Engineer: The target is a thiol reductase thioredoxin from Pseudomonadota, and the site mixes hydrophobic side chains with charged groups and exposed backbone. How does a nanobody cover the greasy parts while giving the polar ones partners to replace water?

The target sequence is: MTMPDSVIPERSELDDSQGPTVVEFGTPWCGYCKAAQPLIDEVIGQASGVWHVRVEDGKGKRLGRSYQVRLWPTLIFLKDGQEQARCVRPESRQALETALERILHNDS

The starting nanobody is: EVQLVESGGGLVQPGRSLTLSCAASGFTIGNHVVGWYRQAPGKQRELVAAIGRETTEYADSVKGRFTISRDNAKNSIYLQMNSLRPEDTALYYCASDRLTGYYLYWGQGTQVTVSS

Co-folded model of the target and the binder:
């Protein structure tokens, strides 16, 4: 069971958003998604002030297609609506931490 | 330790109101999609209400009667249930996607019984 689609932002809402957001695409039954989950939760879950949205992807789902998601899990790292990085089937802390750093930096 | 703790259930007459509370600990509830689900005997667990960053969703059967809200300072969500009906009788669960990825993390539930 996943959260309902109506509380998942549309692409335009993400494009207009402010601050750091991680959009994670996958499915509950995806083996790679399950294997990556503890790592994702550890790294992303320790970040303060990061909106983390888990989005079910698949047949008939447009949001993932708009980001050209082809494999699960894929994490899109946004800052002020702009994609700064992505991780496809992450296997290391370093990959996630590097991507997360790109959206947590002060831009001054 | 991550916990979701529901409270506020009870036995009420039809047409009355209840407020359910869910307190989260071990994570920041305001960074996640959270909500309420319910399960009546012999039925599947179903969505009641969910709250995202800027949006809410309600099951059709509760629209206009139930209101979900979030108080980030108390790290809690609430469900205001008005005009209760016997079909609202169920175990109500607070849920979050924080711990299990695509599967919702569940509290222990609080029983609501609406009986004439």
């Amino acid at each position: 069971m996943t959260m309902p689609d109506s509380v998942i932002p549309e692409r335009s809402e993400l494009d207009d958003s402010q601050g750091p957001t991680v959009v994670e695409f996958g499915t509950p039954w995806c083996g790679y998604c399950k294997a990556a989950q503890p790592l994702i939760d550890e790294v992303i879950g320790q970040a303060s002030g990061v909106w983390h949205v888990r989005v079910e992807d698949g047949k008939g789902k447009r949001l993932g297609r708009s980001y050209q998601v082809r494999l699960w899990p894929t994490l899109i790292f946004l800052k002020d609506g702009q994609e700064q990085a992505r991780c496809v089937r992450p296997e290391s802390r370093q990959a996630l931490e590097t991507a997360l750093e790109r959206i947590l930096h002060n831009d001054s | 330790e991550v916990q979701l703790v529901e409270s506020g259930g009870g036995l009420v007459q039809p047409g009355r109101s209840l407020t359910l509370s869910c307190a989260a600990s071990g994570f920041t509830i305001g960074n996640h999609v959270v909500g309420w689900y319910r399960q009546a005997p012999g039925k599947q667990r179903e969505l009641v209400a969910a709250i995202g960053r800027e949006t809410t969703e309600y099951a059709d059967s509760v629209k206009g009667r139930f209101t979900i809200s979030r108080d980030n300072a108390k790290n809690s969500i609430y469900l205001q249930m008005n005009s209760l009906r016997p079909e609202d009788t169920a175990l109500y669960y607070c849920a979050s996607d924080r711990l299990t990825g695509y599967y919702l993390y569940w509290g222990q539930g609080t029983q609501v019984t609406v009986s004439s």

Analyst: All the structures and binding outcomes here are computed, and none comes from a measurement. Numbering runs sequentially along each chain, with no antibody scheme. Each candidate is compared with the parent, meaning the best design so far, and every edit is in the binder.

Engineer: What does Asn31Val do in CDR1?

Analyst: It is predicted to weaken binding. Asn31 makes a backbone-to-backbone hydrogen bond with target His52, and the valine candidate cannot be placed reliably. Branching close to the backbone may disturb that pairing, but this is an inference. Asparagine stays.

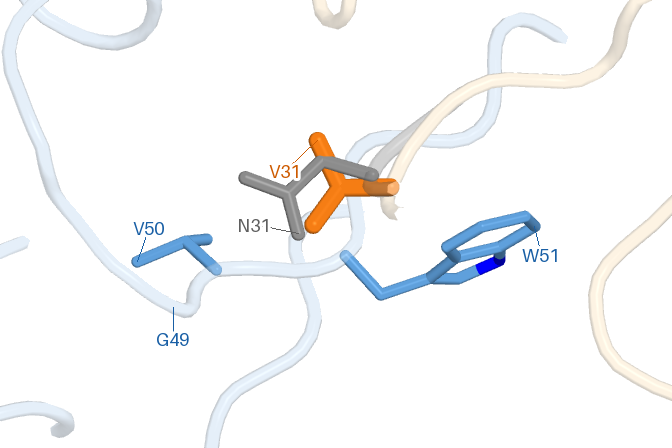
Asn31Val laid onto the parent's pose, with the old side chain gray, the new one orange, and target Gly49, Val50 and Trp51 blue. Throughout, dashed lines are the polar contacts of just the one model drawn; the text goes by what most predictions agree on, which may be fewer bonds.

Engineer: And Thr55Arg, in CDR2?

Analyst: Predicted affinity increases, and this becomes the parent. Threonine only grazes target Ser6 and Val7, whereas arginine lies against Val7 and Glu10 and forms salt bridges with Glu10 and Glu13. Its length and positive charge seem well suited to this acidic patch.

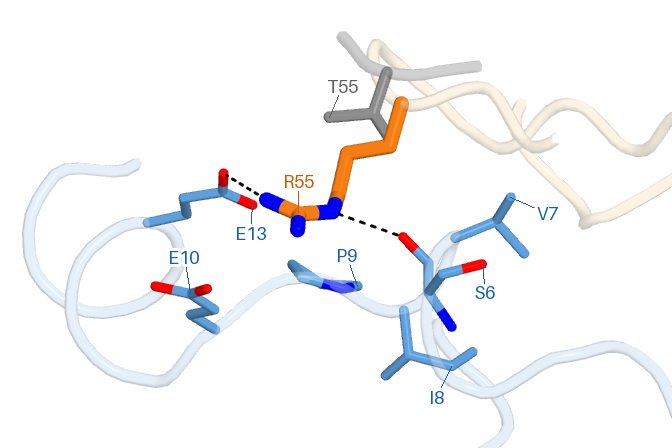
Thr55Arg beside target Ser6, Val7, Glu10 and Glu13.

Engineer: How about Gly52Pro in the same loop?

Analyst: That is a large predicted loss, so glycine stays. Gly52 just brushes target Val7, and the proline candidate has no dependable pose. Proline adds bulk and restricts the backbone, either of which might distort CDR2.

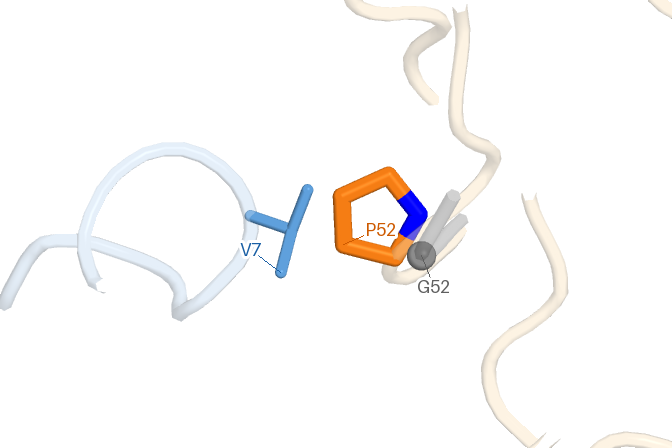
Gly52Pro beside target Val7.

Engineer: In CDR3, what comes of Tyr102Gln?

Analyst: Predicted binding is about the same. Tyrosine hydrogen-bonds to target Glu24 and rests against Gly26, Thr27, Pro28, Cys33 and Arg54, while glutamine only skims Pro28. Binder Asn31 gains hydrogen bonds to the target backbone, which may compensate, but the contacts do not fully explain the tolerance. The parent keeps tyrosine.

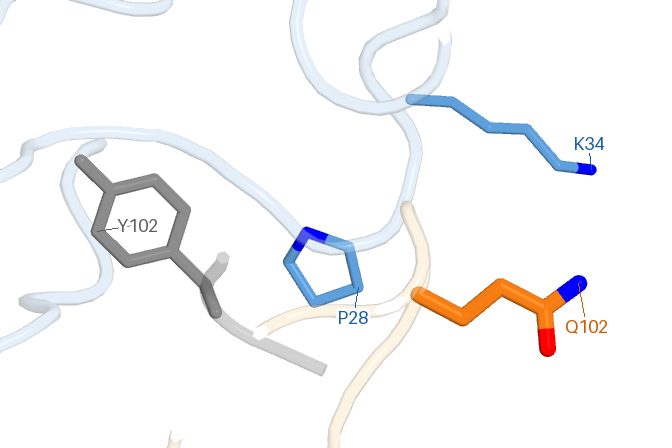
Tyr102Gln near target Pro28 and Lys34, with the parent laid onto the new pose.

Engineer: What about Asn31Phe?

Analyst: It is predicted to be harmless, with no gain to carry forward. In this parent Asn31 leans on target Trp51, and phenylalanine does the same. The larger ring finds no additional partner.

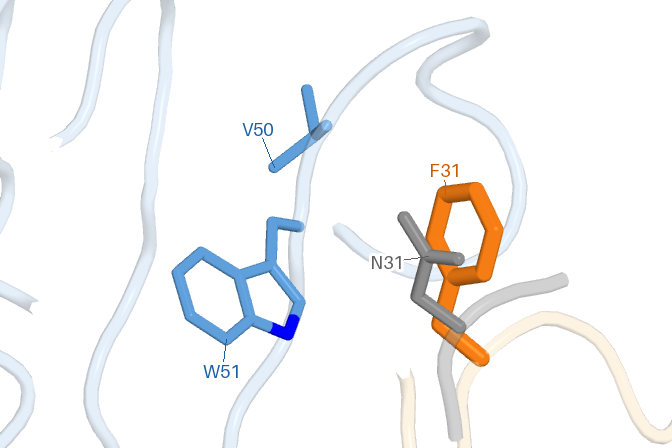
Asn31Phe beside target Val50 and Trp51.

Engineer: And a charge there, Asn31Arg?

Analyst: Predicted affinity is essentially unchanged. Arginine trades target Trp51 for Gly49 and Val50 and pairs its backbone with His52, while binder Arg53 reaches the backbone of target Gln18. It looks like an even exchange, and the parent stands.

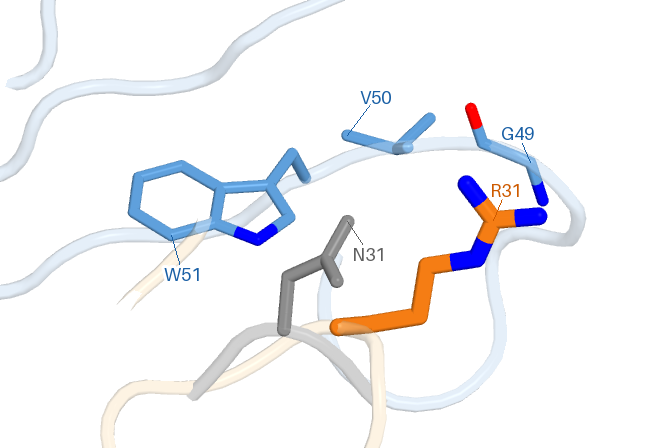
Asn31Arg beside target Gly49, Val50 and Trp51.

Engineer: What does Ala95Trp do at the base of CDR3?

Analyst: This candidate is predicted to bind worse and is set aside. Alanine has only a glancing contact with target Met3, and tryptophan yields no trustworthy pose. There may be too little room for so large a ring.

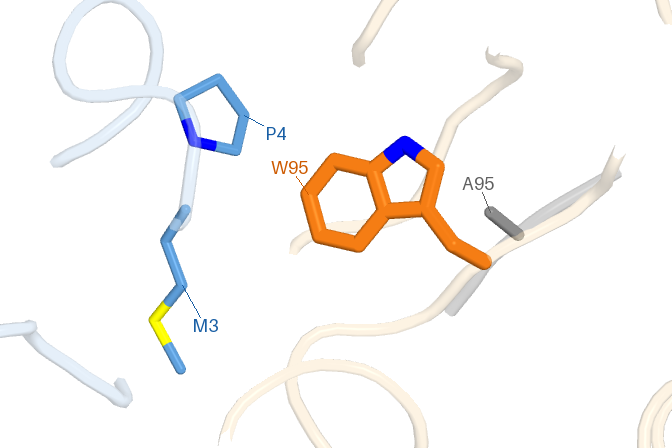
Ala95Trp near target Met3 and Pro4.

Engineer: Back in CDR1, how does His32Ser fare?

Analyst: It is predicted to be neutral, so histidine remains. Serine gives up the packing against target His52. Meanwhile binder Arg98 leaves target Gly45 and hydrogen-bonds to His52, perhaps making up the difference.

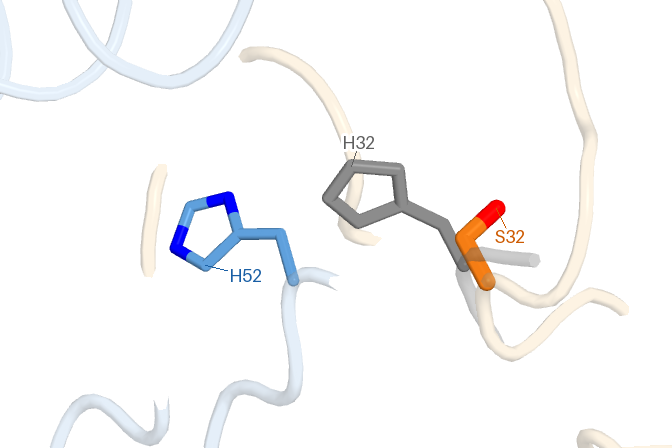
His32Ser beside target His52.

Engineer: What happens with Glu54Thr in CDR2?

Analyst: It is predicted to strengthen binding greatly, and joins Arg55 in the parent. Glutamate has no lasting contact, whereas threonine hydrogen-bonds to target Glu13. Removing a negative charge near the acidic patch plausibly helps too. Elsewhere, binder Asn31 gains hydrogen bonds to the backbone of target Ser48 and Val50.

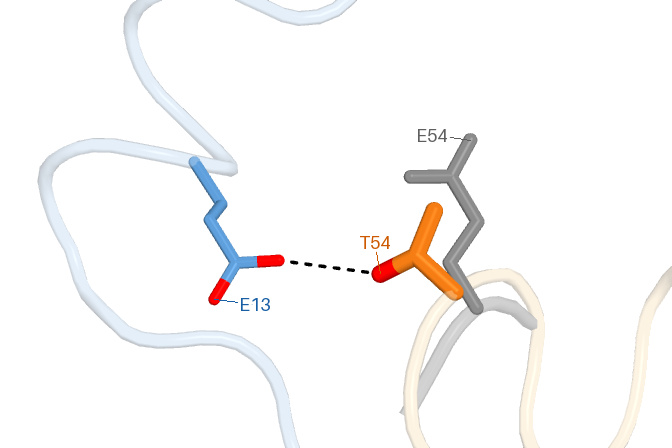
Glu54Thr beside target Glu13.

Engineer: And Ile29Ala in CDR1?

Analyst: Predicted affinity decreases sharply, and isoleucine is retained. Neither residue holds a steady contact with the target, yet binder Asn31 loses its bond to target Ser48, and binder Thr54 its bond to target Glu13. Isoleucine probably supports the loop from within, a job alanine may be too small for.

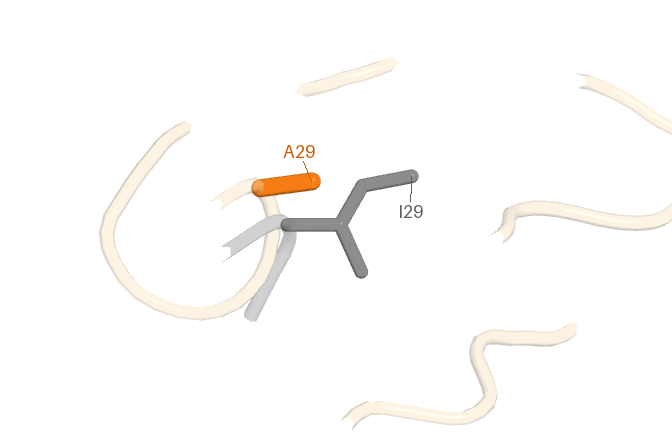
Ile29Ala, with no target residue close enough to be drawn.

Engineer: What about Val33Arg, further along CDR1?

Analyst: It is predicted to be very harmful, so valine stays. Valine nestles against target Met3 and Val7. Arginine contacts Trp51 instead, the pose shifts, and binder Tyr37 loses its packing with target Met1. A long, charged side chain appears to fit this hydrophobic spot poorly.

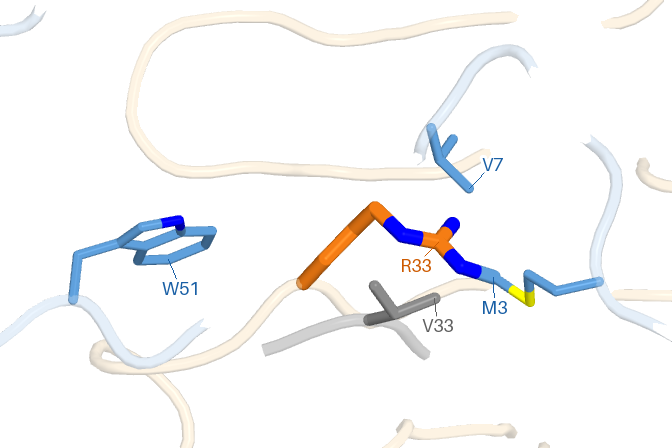
Val33Arg among target Met3, Val7 and Trp51.

Engineer: How does Leu104Asp in CDR3 compare?

Analyst: Predicted binding holds roughly level, and the parent is unchanged. Leucine covers target Met1, Thr2 and Met3 and pairs with the Met1 backbone, while aspartate keeps no stable contact. Binder Arg98 gains a salt bridge with target Asp41, but other hydrogen bonds disappear, so the contacts leave this result largely unexplained.

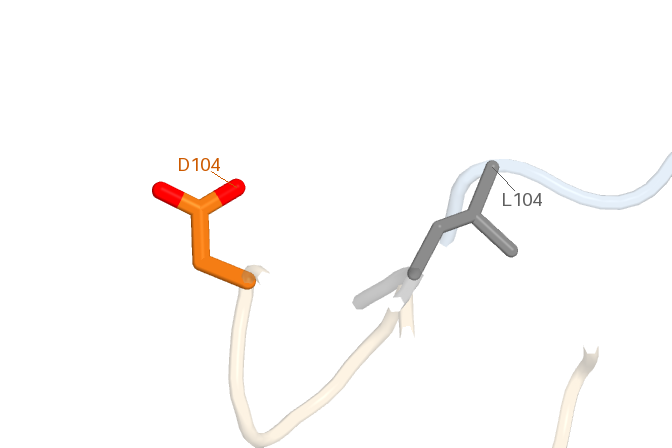
Leu104Asp, with the parent laid onto the new pose and no target residue near enough to be drawn.

Engineer: And Ser96Ala, also in CDR3?

Analyst: The predicted loss is large, and serine is kept. Both residues lightly touch target Met3, and the loss of the bond from binder Asn31 to target Ser48 hardly accounts for the outcome. The serine hydroxyl might help shape the loop internally.

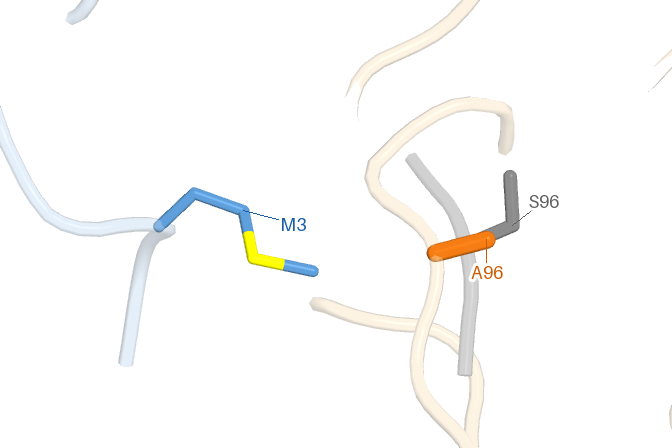
Ser96Ala near target Met3.

Engineer: What does Gly30Tyr do in CDR1?

Analyst: This candidate is predicted to bind far better and becomes the parent. Glycine has no persistent contact, and tyrosine only grazes target Trp51. Binder Tyr102 also shifts its packing from target Glu24 to Gln37. These small changes do not explain the size of the effect, though replacing a flexible glycine could steady CDR1.

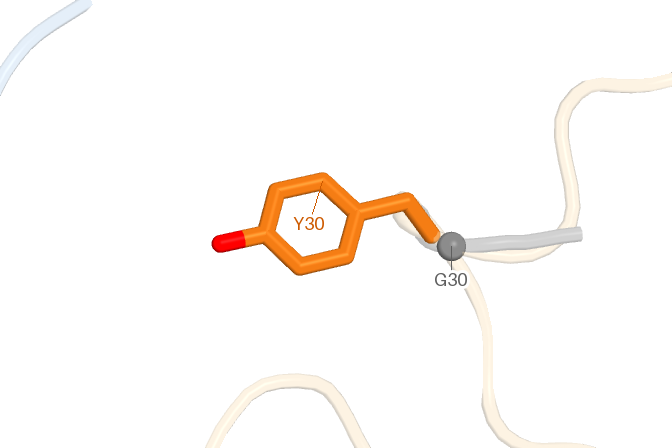
Gly30Tyr, with no target residue within drawing range.

Engineer: What about a bigger ring in CDR3, Tyr102Trp?

Analyst: It is predicted to weaken binding greatly, so tyrosine remains. Tryptophan spreads over target Glu24 through Pro28 and Arg54 through Glu56, but gives up the hydrogen bond to Glu24 and the packing with Cys33 and Gln37. Binder His32 also parts from target His52. Since glutamine lacks the Glu24 bond too and is tolerated in an earlier parent, excess bulk is the likelier cause.

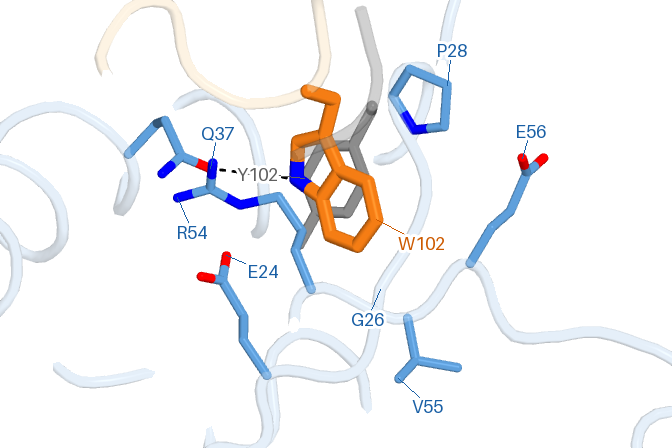
Tyr102Trp among target Glu24, Gly26, Pro28, Gln37, Arg54, Val55 and Glu56.

Engineer: And Tyr102Lys?

Analyst: Predicted affinity decreases steeply, and the edit is dropped. No reliable pose shows what replaces tyrosine's contacts. Lysine might seem a partner for target Glu24, but placing a charge against target Pro28 and Cys33 could carry a cost that neutral glutamine avoids.

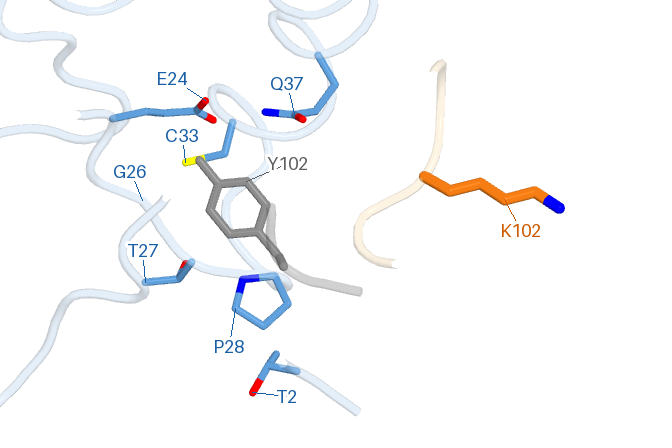
Tyr102Lys laid onto the parent's pose, near target Glu24, Gly26, Thr27, Pro28, Cys33 and Gln37.

Engineer: In CDR2, how does Arg55Gln fare?

Analyst: It is predicted to bind much worse, so arginine stays. Glutamine still touches target Val7 and hydrogen-bonds to Glu13, but the salt bridges with Glu10 and Glu13 are gone, and CDR1 contacts rearrange. Together with the threonine comparison, this suggests that the position benefits from positive charge as well as reach.

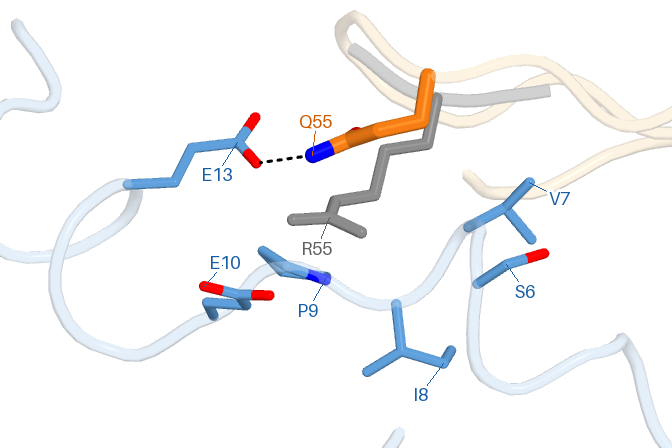
Arg55Gln beside target Ser6, Val7, Glu10 and Glu13.

Engineer: What comes of Asn31Leu in CDR1?

Analyst: It brings a large predicted loss and is not kept. Leucine lies against target Gly49, Val50 and Trp51 and preserves the backbone pairing with His52, but cannot make asparagine's hydrogen bonds to the Ser48 and Val50 backbone. The parent that tolerates phenylalanine and arginine lacks those bonds, so asparagine may matter more once they form.

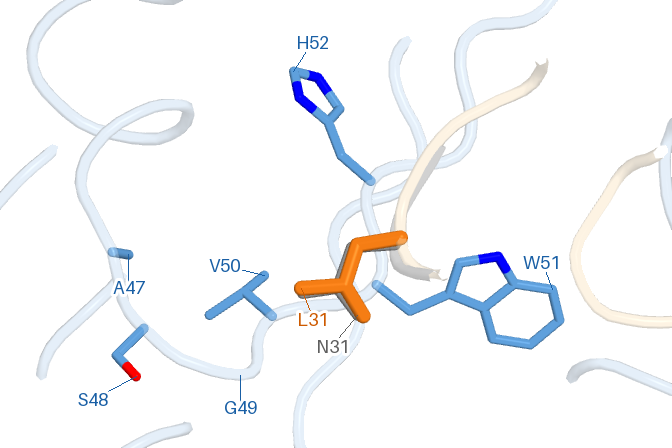
Asn31Leu beside target Ala47, Ser48, Gly49, Val50, Trp51 and His52.

Engineer: Which design comes out best overall?

Analyst: Gly30Tyr + Glu54Thr + Thr55Arg, which is predicted to bind far better than the start and has a confidently modelled interface.

Its sequence is: EVQLVESGGGLVQPGRSLTLSCAASGFTIYNHVVGWYRQAPGKQRELVAAIGRTRTEYADSVKGRFTISRDNAKNSIYLQMNSLRPEDTALYYCASDRLTGYYLYWGQGTQVTVSS

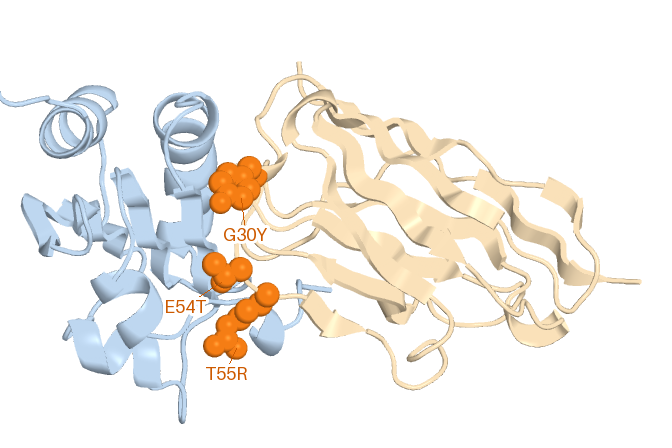
The whole final complex, with the target pale blue, the binder pale orange, and the side chains that differ from the start as orange spheres.

Engineer: So what does this target want from a binder?

Analyst: In CDR2, the predictions favor complementing target Glu10 and Glu13, with a long, positive arginine at binder position 55 and a small, neutral hydrogen-bonding threonine at 54. In CDR1 they favor tyrosine at 30, asparagine at 31 to bond with the target backbone, and a compact hydrophobic valine at 33 against target Met3 and Val7. Binder Tyr37, Leu47, Ala50 and Trp106 cover the target's N-terminal stretch, though no edit tests them.

In CDR3, tyrosine suits position 102, although glutamine is tolerated in an earlier parent, and position 104 is more forgiving than its contacts suggest. The predictions argue against tryptophan or lysine at 102, arginine at 33, valine or leucine at 31, and tryptophan at 95. They also favor keeping binder Ile29, Gly52 and Ser96, which touch the target little or not at all but may hold the loops in shape.